# Nanobody against a phage tail assembly protein

The target is a phage tail assembly protein from Betaproteobacteria.

Target sequence: MITQVGVLPVGIEVDGVVHSEFELRPQLVRDSIEALKDERAVGNDSLFGLALLAQQLMKLGSLQKEQITLDLLLDAYDVDMSVLMEAAASLRERLKTFRGEASQPAQAAATTA

Starting nanobody, the first template: QVQLVETGGGLVQAGGSLRLSCAASGRTFSEYIMAWFRQAPGTEREFVALIVTNSLTKYADSVKGRFVISRDNDKNMAYLQMNSLKSEDTAIYYCGATTRKHVKVDGNKVDLDYWGQGTQVTVSS

Modelled complex:
Amino acid sequence: MITQVGVLPVGIEVDGVVHSEFELRPQLVRDSIEALKDERAVGNDSLFGLALLAQQLMKLGSLQKEQITLDLLLDAYDVDMSVLMEAAASLRERLKTFRGEASQPAQAAATTA
Amino acid sequence: QVQLVETGGGLVQAGGSLRLSCAASGRTFSEYIMAWFRQAPGTEREFVALIVTNSLTKYADSVKGRFVISRDNDKNMAYLQMNSLKSEDTAIYYCGATTRKHVKVDGNKVDLDYWGQGTQVTVSS
Repeated sequence: MITQVGVLPVGIEVDGVVHSEFELRPQLVRDSIEALKDERAVGNDSLFGLALLAQQLMKLGSLQKEQITLDLLLDAYDVDMSVLMEAAASLRERLKTFRGEASQPAQAAATTA
Repeated sequence: QVQLVETGGGLVQAGGSLRLSCAASGRTFSEYIMAWFRQAPGTEREFVALIVTNSLTKYADSVKGRFVISRDNDKNMAYLQMNSLKSEDTAIYYCGATTRKHVKVDGNKVDLDYWGQGTQVTVSS
């Protein structure tokens, strides 16, 4: 399963602990169904999108999965949400070629100062 | 601009242990995503382990349970503790880093921006 692993620039604080490290999985059809169970997401594309991201987050810091909710993401800083949305967009693009890419050799870039 | 220098490579007997270190330059080390890769003769470079800025880690299946990646943000260091070494672990080990906020994780496909020169690890039977 492909994922996107990353870090939020500011992080989300829960009970005095800042959670910044994340792992996103690809969006599944069931995520849309689950997101629509929150009445606020019905007819509101922005809230629906946030509810989807909450479903896709496999990890956010040390939070339990049940703590990763639409309400949690609503309190996120805008710069943090931009990183999550970019990571989600990267996953969607990767899915278009994912089965073809799975057979390709790893490519590493050599970098000098 | 990031410079990475690996140390700690050498010759070790199978079943033994070795700890690799990666010293990173730069003012924002705590923001880097760090990784280790390796390349054996006649093979392509393969992913070994990744650590995000604090404690989130990912491992290749071939090293899971034997290798531990860690970092010390105060010292600008990343580490790879290699235990229960096998001859198949013989390779040049590279430290890699990115300042981007997220990276792909899928087998050997990782798009890091900076790499060290590598350190040789040789496991003898």

The structures here are models, and each statement about better or worse binding rests on a computed score of the modelled interface, not on a laboratory measurement.

## CDR2 and the two ends of the CDR3 contact

The first mutant carries two substitutions, S to E at position 55 in CDR2 and K to R at position 109 late in CDR3. In the template, S55 hydrogen-bonds to the target's E21 through both its backbone and its side chain. The side chain of K109 hydrogen-bonds to the backbone of the target's E101, and it also rests against Q104. The mutant ranks better than the template and replaces it. E55 keeps the backbone hydrogen bond but brings a negative charge close to E21, while R109 has only a marginal contact with E101. These contacts look poorer, not richer, so they do not explain the predicted gain, and the pair cannot be split.

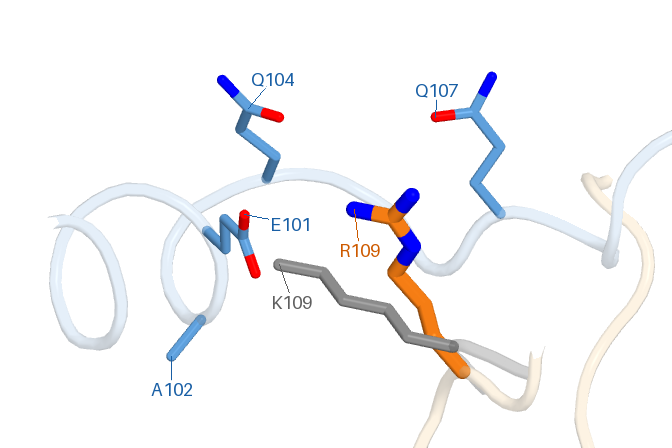
K109R in CDR3, with the old side chain in gray, the new one in orange and target residues E101, A102, Q104 and Q107 in blue. The close-ups each come from a single predicted structure, whose polar contacts are dashed; a bond that most other predictions lack is treated as absent in the text.

The next mutant combines H to S at position 102, early in CDR3, with R to H at position 109. H102 hydrogen-bonds to the target's Q4 and lies against Q4, E86 and A87; R109 has little contact to lose. Binding is predicted to strengthen by a large margin, and this mutant becomes the template. S102 keeps the hydrogen bond to Q4 and now touches F22, while H109 has no steady contact. Nearby, K104 gains a hydrogen bond to S90 and D106 forms a salt bridge with R94. A small polar residue probably suits the space beside Q4, though the two substitutions were made together.

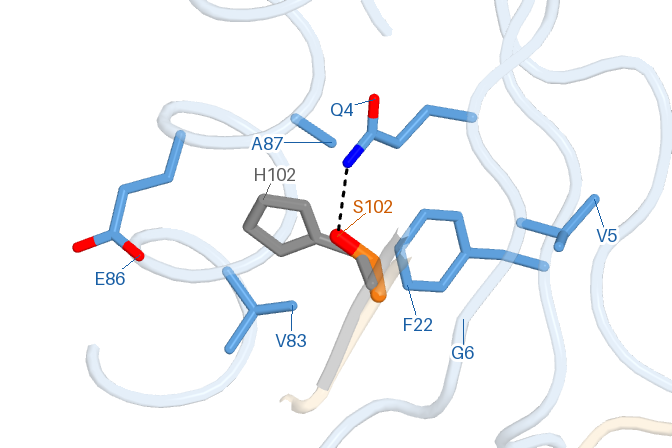
H102S in CDR3, near target residues Q4, V5, G6, F22, V83, E86 and A87.

## The CDR2 turn and the CDR3 strand

In this mutant, N becomes D at position 54, in the CDR2 turn. N54 gives the target's E21 a hydrogen bond from its backbone. The mutant is a far poorer predicted binder, and the template stays. D54 loses its steady contact, and the damage spreads: V52 no longer touches E21, and T53 loses both its backbone hydrogen bond to E21 and its contact with V7. Repulsion between the new negative charge and E21 may contribute, although E55 is tolerated next door.

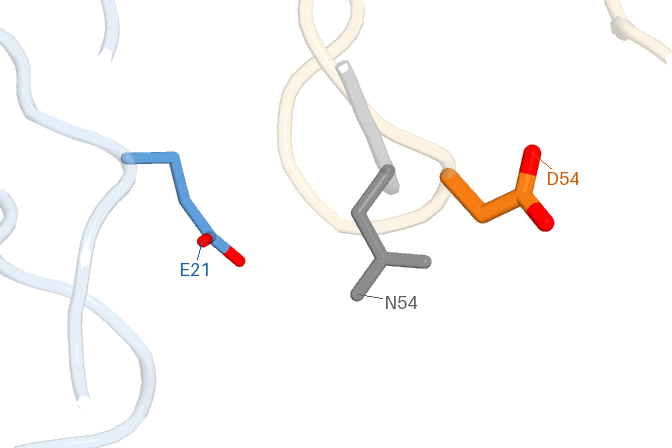
N54D in CDR2, with target residue E21.

Two CDR3 substitutions come next, V to T at position 103 and D to Y at position 106. The backbone of V103 pairs with the backbone of the target's V5, as in a β-sheet. D106 touches I2 and forms the salt bridge with R94. This mutant ranks far worse and is set aside. The model no longer places it reliably, so there are no new contacts to read. Tyrosine cannot supply the negative charge that faces R94, which may be part of the problem, but the share of each substitution is unknown.

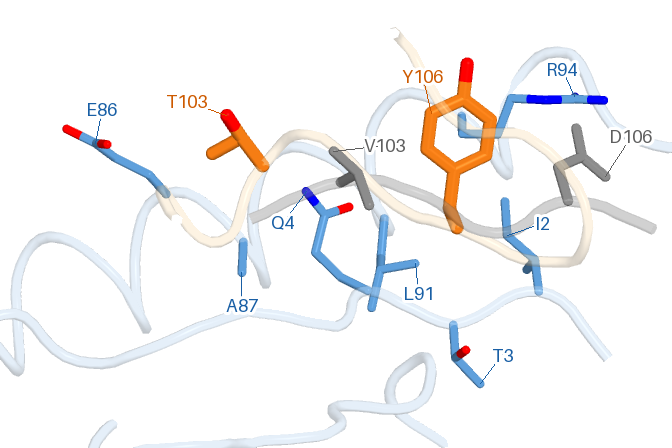
D106Y and V103T laid onto the earlier design's pose, near target residues I2, T3, Q4, E86, A87, L91 and R94.

Another mutant joins T to S at position 53 in CDR2 with S to R at position 102 in CDR3. T53 sits against the target's V7 and hydrogen-bonds to E21 through its backbone; S102 hydrogen-bonds to Q4 and touches F22. Predicted binding weakens severely, leaving the template unchanged. No trustworthy placement emerges for the mutant. The likelier culprit is arginine, long and charged where a small neutral residue fits, but this is an inference from a double change.

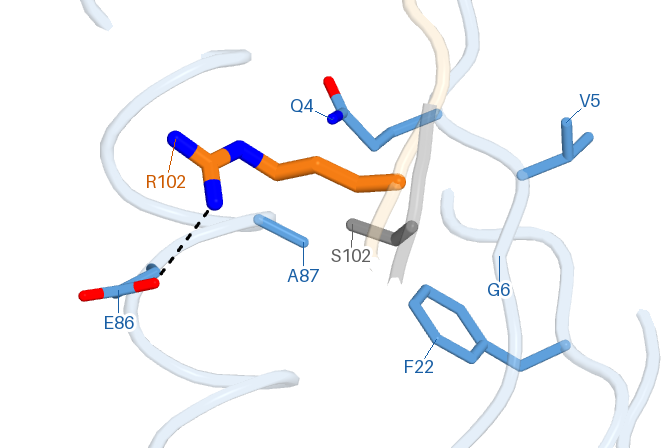
S102R in CDR3, near target residues Q4, V5, G6, F22, E86 and A87.

The following mutant has N to K at position 54 and S to V at position 102. The template residues are the ones already met: N54 holds E21 through its backbone, and S102 bonds to Q4 beside F22. The result is a much poorer predicted binder, and the template is kept. Here too the modelled pose is unreliable. Valine's side chain cannot hydrogen-bond to Q4, which may matter, but lysine at position 54 could be equally to blame.

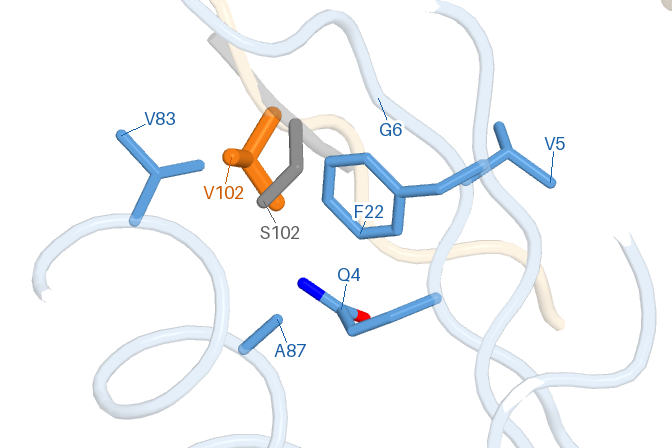
S102V in CDR3, near target residues Q4, V5, G6, F22, V83 and A87.

## L56 in CDR2 and the middle of CDR3

At position 56, near the end of CDR2, L is replaced by I. L56 is a central greasy contact: it covers the target's V5, E21, F22 and K59, and its backbone hydrogen-bonds to E21. The mutant ranks far worse, so L56 remains in the template. Surprisingly, I56 keeps every one of those contacts. The losses are next to it, where L50 and K58 both come away from V5. Isoleucine is as large and as greasy as leucine but branches differently, so shape may be the issue; the contacts at position 56 itself do not show why.

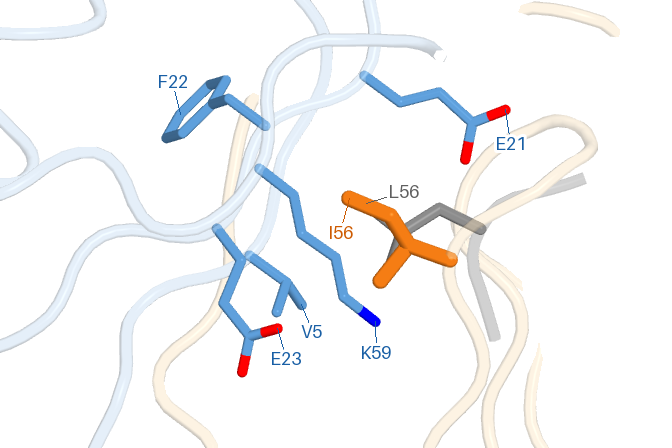
L56I in CDR2, near target residues V5, E21, F22, E23 and K59.

The next mutant pairs L to N at position 56 with D to G at position 106. This swaps out the greasy L56 contact, and with it D106, which touches I2 and pairs with R94. Binding is predicted to weaken greatly, and the template does not change. The model offers no dependable pose. Asparagine is polar where the target offers V5 and F22, and glycine has no charge for R94; either loss could hurt, and the mutant cannot separate them.

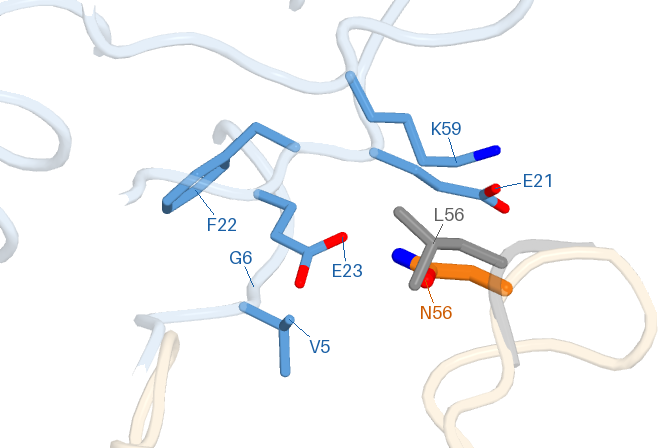
L56N in CDR2, near target residues V5, G6, E21, F22, E23 and K59.

V to F at position 103 is tried alone, in the middle of the CDR3 strand. V103 contributes its backbone pairing with the target's V5. The mutant is a far poorer predicted binder and is not carried forward. Its placement is too uncertain to list contacts. The bulk of the aromatic ring is a reasonable suspect in so tightly paired a stretch.

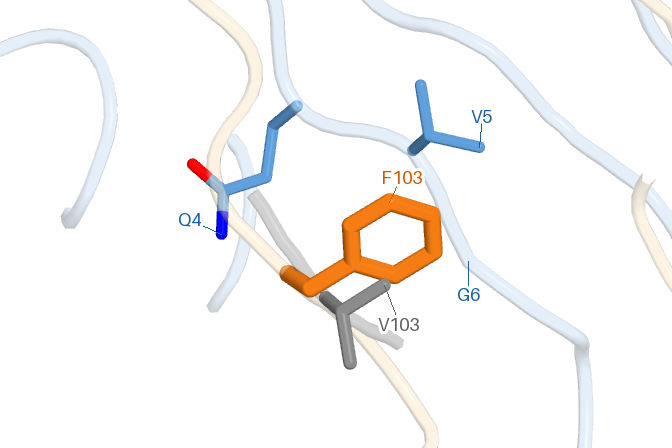
V103F in CDR3, near target residues Q4, V5 and G6.

At position 106, D is exchanged for W. D106 touches the target's I2 and holds the salt bridge with R94. The mutant ranks worse, and the template keeps its aspartate. W106 still lies on I2 and adds a contact with A108, but the salt bridge is gone. Extra greasy surface apparently does not repay the lost charge pairing.

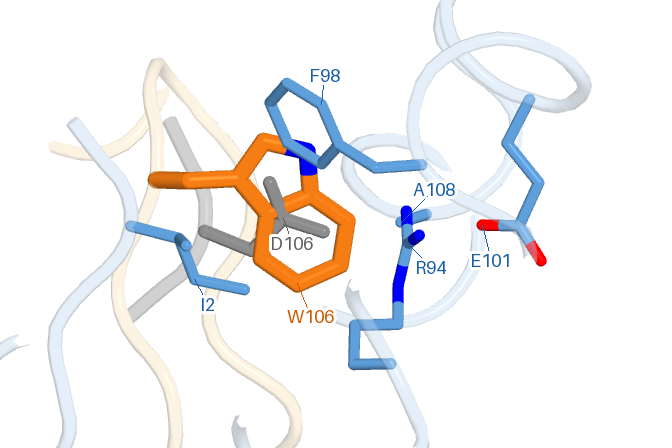
D106W in CDR3, near target residues I2, R94, F98, E101 and A108.

## Around the target's Q4, V5 and E21

K to S at position 104 shortens a CDR3 side chain. K104 reaches I2, L91 and R94 on the target and hydrogen-bonds to S90. This mutant is a better predicted binder and becomes the new template. S104 gives up L91 and S90 but keeps I2 and R94, and it hydrogen-bonds to Q4 through both backbone and side chain. Removing a positive charge from beside R94 likely helps.

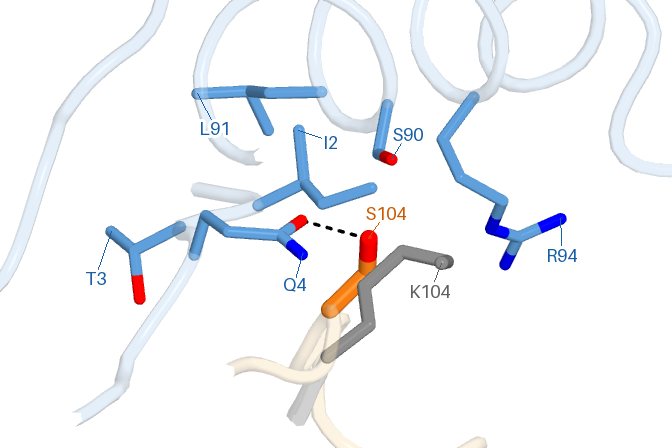
K104S in CDR3, near target residues I2, T3, Q4, S90, L91 and R94.

Position 103 is changed again, this time from V to L. V103 pairs backbone to backbone with the target's V5. Predicted binding weakens, and the template stands. L103 preserves the pairing and even adds side-chain contact with V5, as does V105 nearby. The contacts therefore do not account for the drop, though leucine's larger size may be unwelcome.

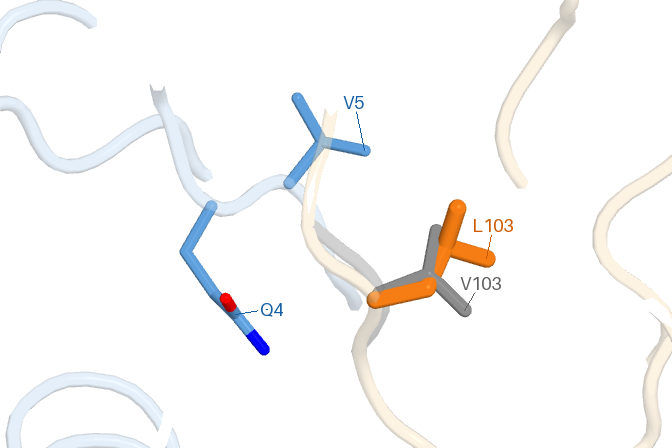
V103L in CDR3, near target residues Q4 and V5.

This mutant has N to P at position 54 and D to G at position 113, close to the end of CDR3. N54 holds E21 through its backbone; D113 has no steady target contact. The mutant ranks worse and is dropped. P54 makes no steady contact, nor does G113. As with D54, V52 and T53 lose their hold on E21, and T53 leaves V7. Position 54 seems to matter for keeping its neighbors in place, though D113G cannot be fully excluded.

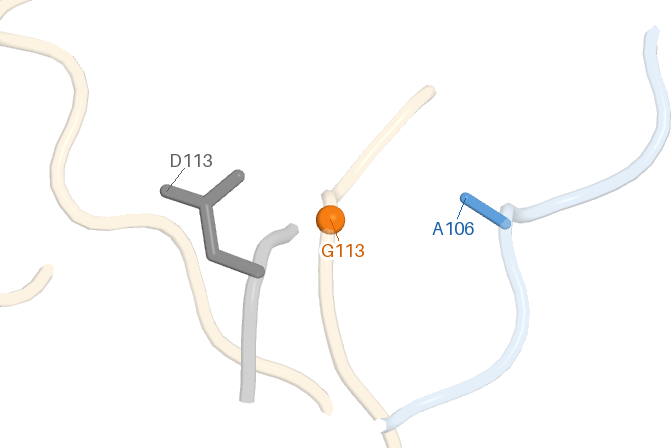
D113G in CDR3, with target residue A106.

L to H at position 56 now comes with S to A at position 102. L56 covers V5, E21, F22 and K59, with a backbone hydrogen bond to E21, and S102 bonds to Q4 beside F22. The mutant is a much poorer predicted binder, so neither substitution is kept. H56 touches only E21 and K59 and loses the backbone bond, while A102 retains F22 but not Q4. Histidine is less greasy than leucine and alanine cannot hydrogen-bond through its side chain, so both may cost something.

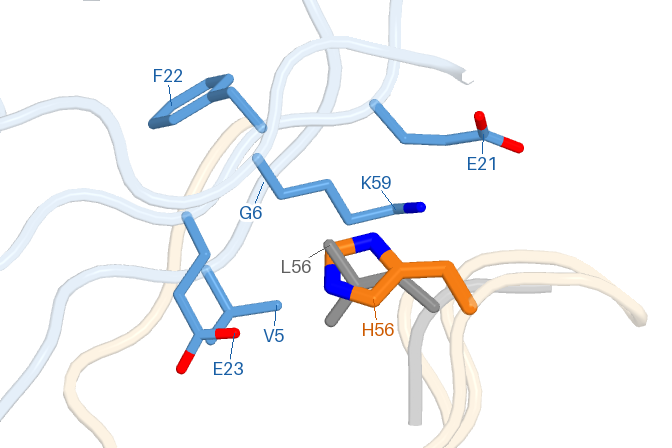
L56H in CDR2, near target residues V5, G6, E21, F22, E23 and K59.

V to I at position 103 is the smallest enlargement available there. The old residue's role is the backbone pairing with V5. Binding is predicted to weaken, and valine stays in the template. I103 keeps the pairing, and V105 gains contact with V5, so the contact pattern again leaves the loss unexplained; added bulk is only a possibility.

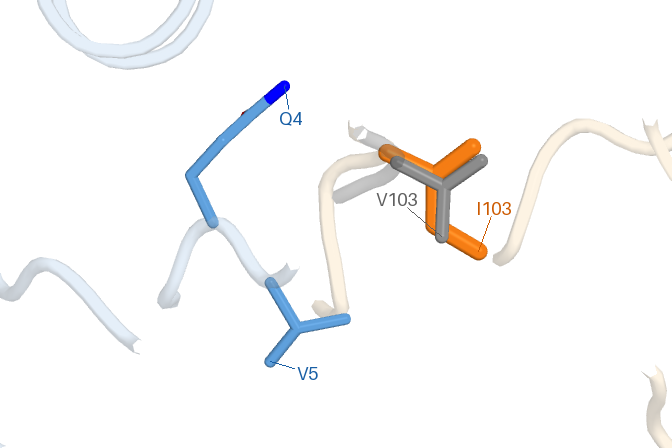
V103I in CDR3, near target residues Q4 and V5.

## The residues facing V5, T3 and F22

One mutant changes L to K at position 50, at the start of CDR2, and V to I at position 105 in CDR3. L50 rests on the target's V5, and V105 pairs backbone to backbone with T3. The mutant ranks far worse, and the template is retained. Its pose cannot be trusted. A charged lysine is a poor match for greasy V5, but the part played by V105I is unknown.

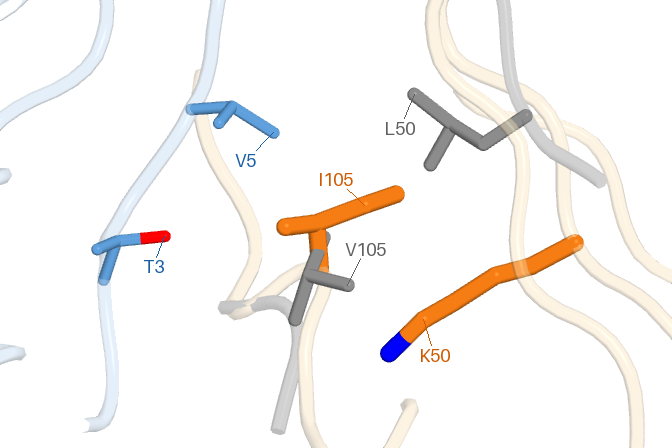
V105I in CDR3 and L50K in CDR2, near target residues T3 and V5.

Another CDR2 pair is L to F at position 50 and L to G at position 56. Both leucines touch V5, and L56 also covers E21, F22 and K59. Predicted binding falls sharply, and the template holds. F50 still meets V5, but G56 is left with a faint contact to E21, and V52 lets go of V5, G6 and E21. Glycine has no side chain to cover this greasy patch, which probably accounts for much of the loss.

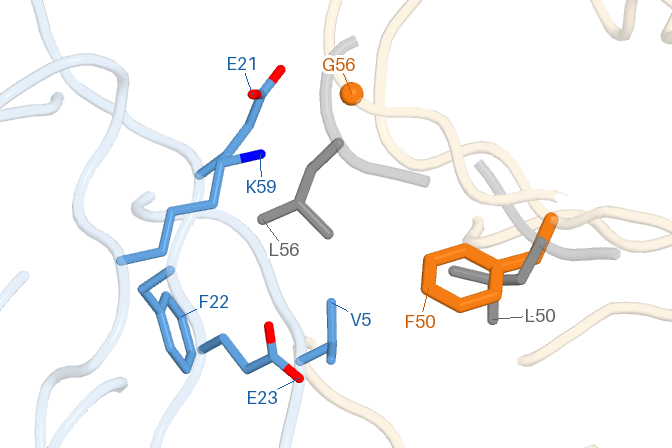
L56G and L50F in CDR2, near target residues V5, E21, F22, E23 and K59.

S to D at position 102 is made alone. S102 hydrogen-bonds to Q4 and touches F22. The mutant is a far poorer predicted binder, and serine stays. D102 still bonds to Q4 but trades F22 for A87; K101 loses V83, and S104 loses its backbone bond to Q4. A negative charge probably sits badly here, with the target's E86 close by.

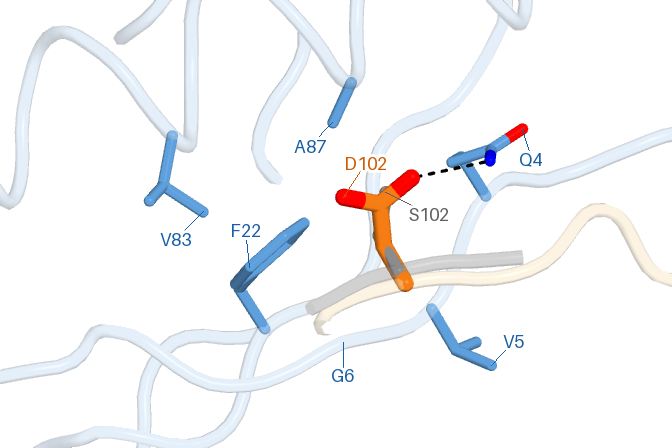
S102D in CDR3, near target residues Q4, V5, G6, F22, V83 and A87.

The best design overall is therefore the template with E55, S102, S104 and H109, predicted to bind far better than the starting nanobody.

Final nanobody: QVQLVETGGGLVQAGGSLRLSCAASGRTFSEYIMAWFRQAPGTEREFVALIVTNELTKYADSVKGRFVISRDNDKNMAYLQMNSLKSEDTAIYYCGATTRKSVSVDGNHVDLDYWGQGTQVTVSS

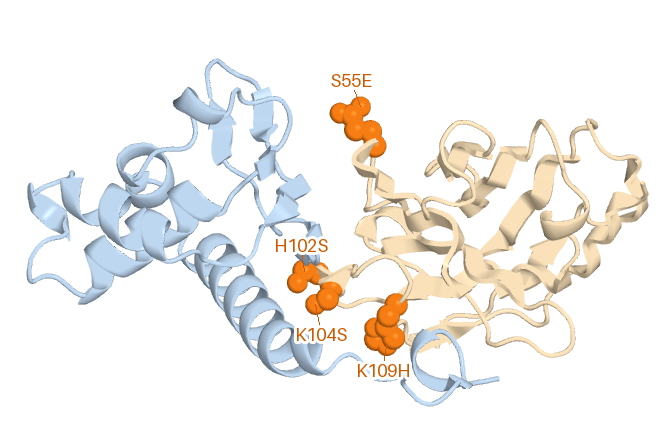
The whole final complex, with the target in pale blue, the nanobody in pale orange and the side chains that differ from the start as orange spheres.

## What this target wants from a binder

The predictions favor a binder that lines CDR2 along E21 and pairs the CDR3 strand with T3, V5 and V7. In CDR2, they favor leucine at position 56, over V5 and F22; even isoleucine fares badly. Leucine at position 50 also faces V5, but its replacements were tested only in pairs. Asparagine is the best residue tried at position 54, where aspartate alone is harmful. K58, never varied, forms a salt bridge with E23.

In CDR3, position 102 favors a small, neutral residue that can bond to Q4; aspartate alone fails, and arginine, valine and alanine fail in company. Position 103 favors valine over anything larger. Serine suits position 104, near R94, better than lysine does. Position 106 favors a negative charge opposite R94, which tryptophan cannot replace.

The things to avoid are added bulk at position 103, lost greasy cover at position 56 and a charge at position 102. The benefits of E55 and H109 remain unproven individually, because each arrived with another substitution.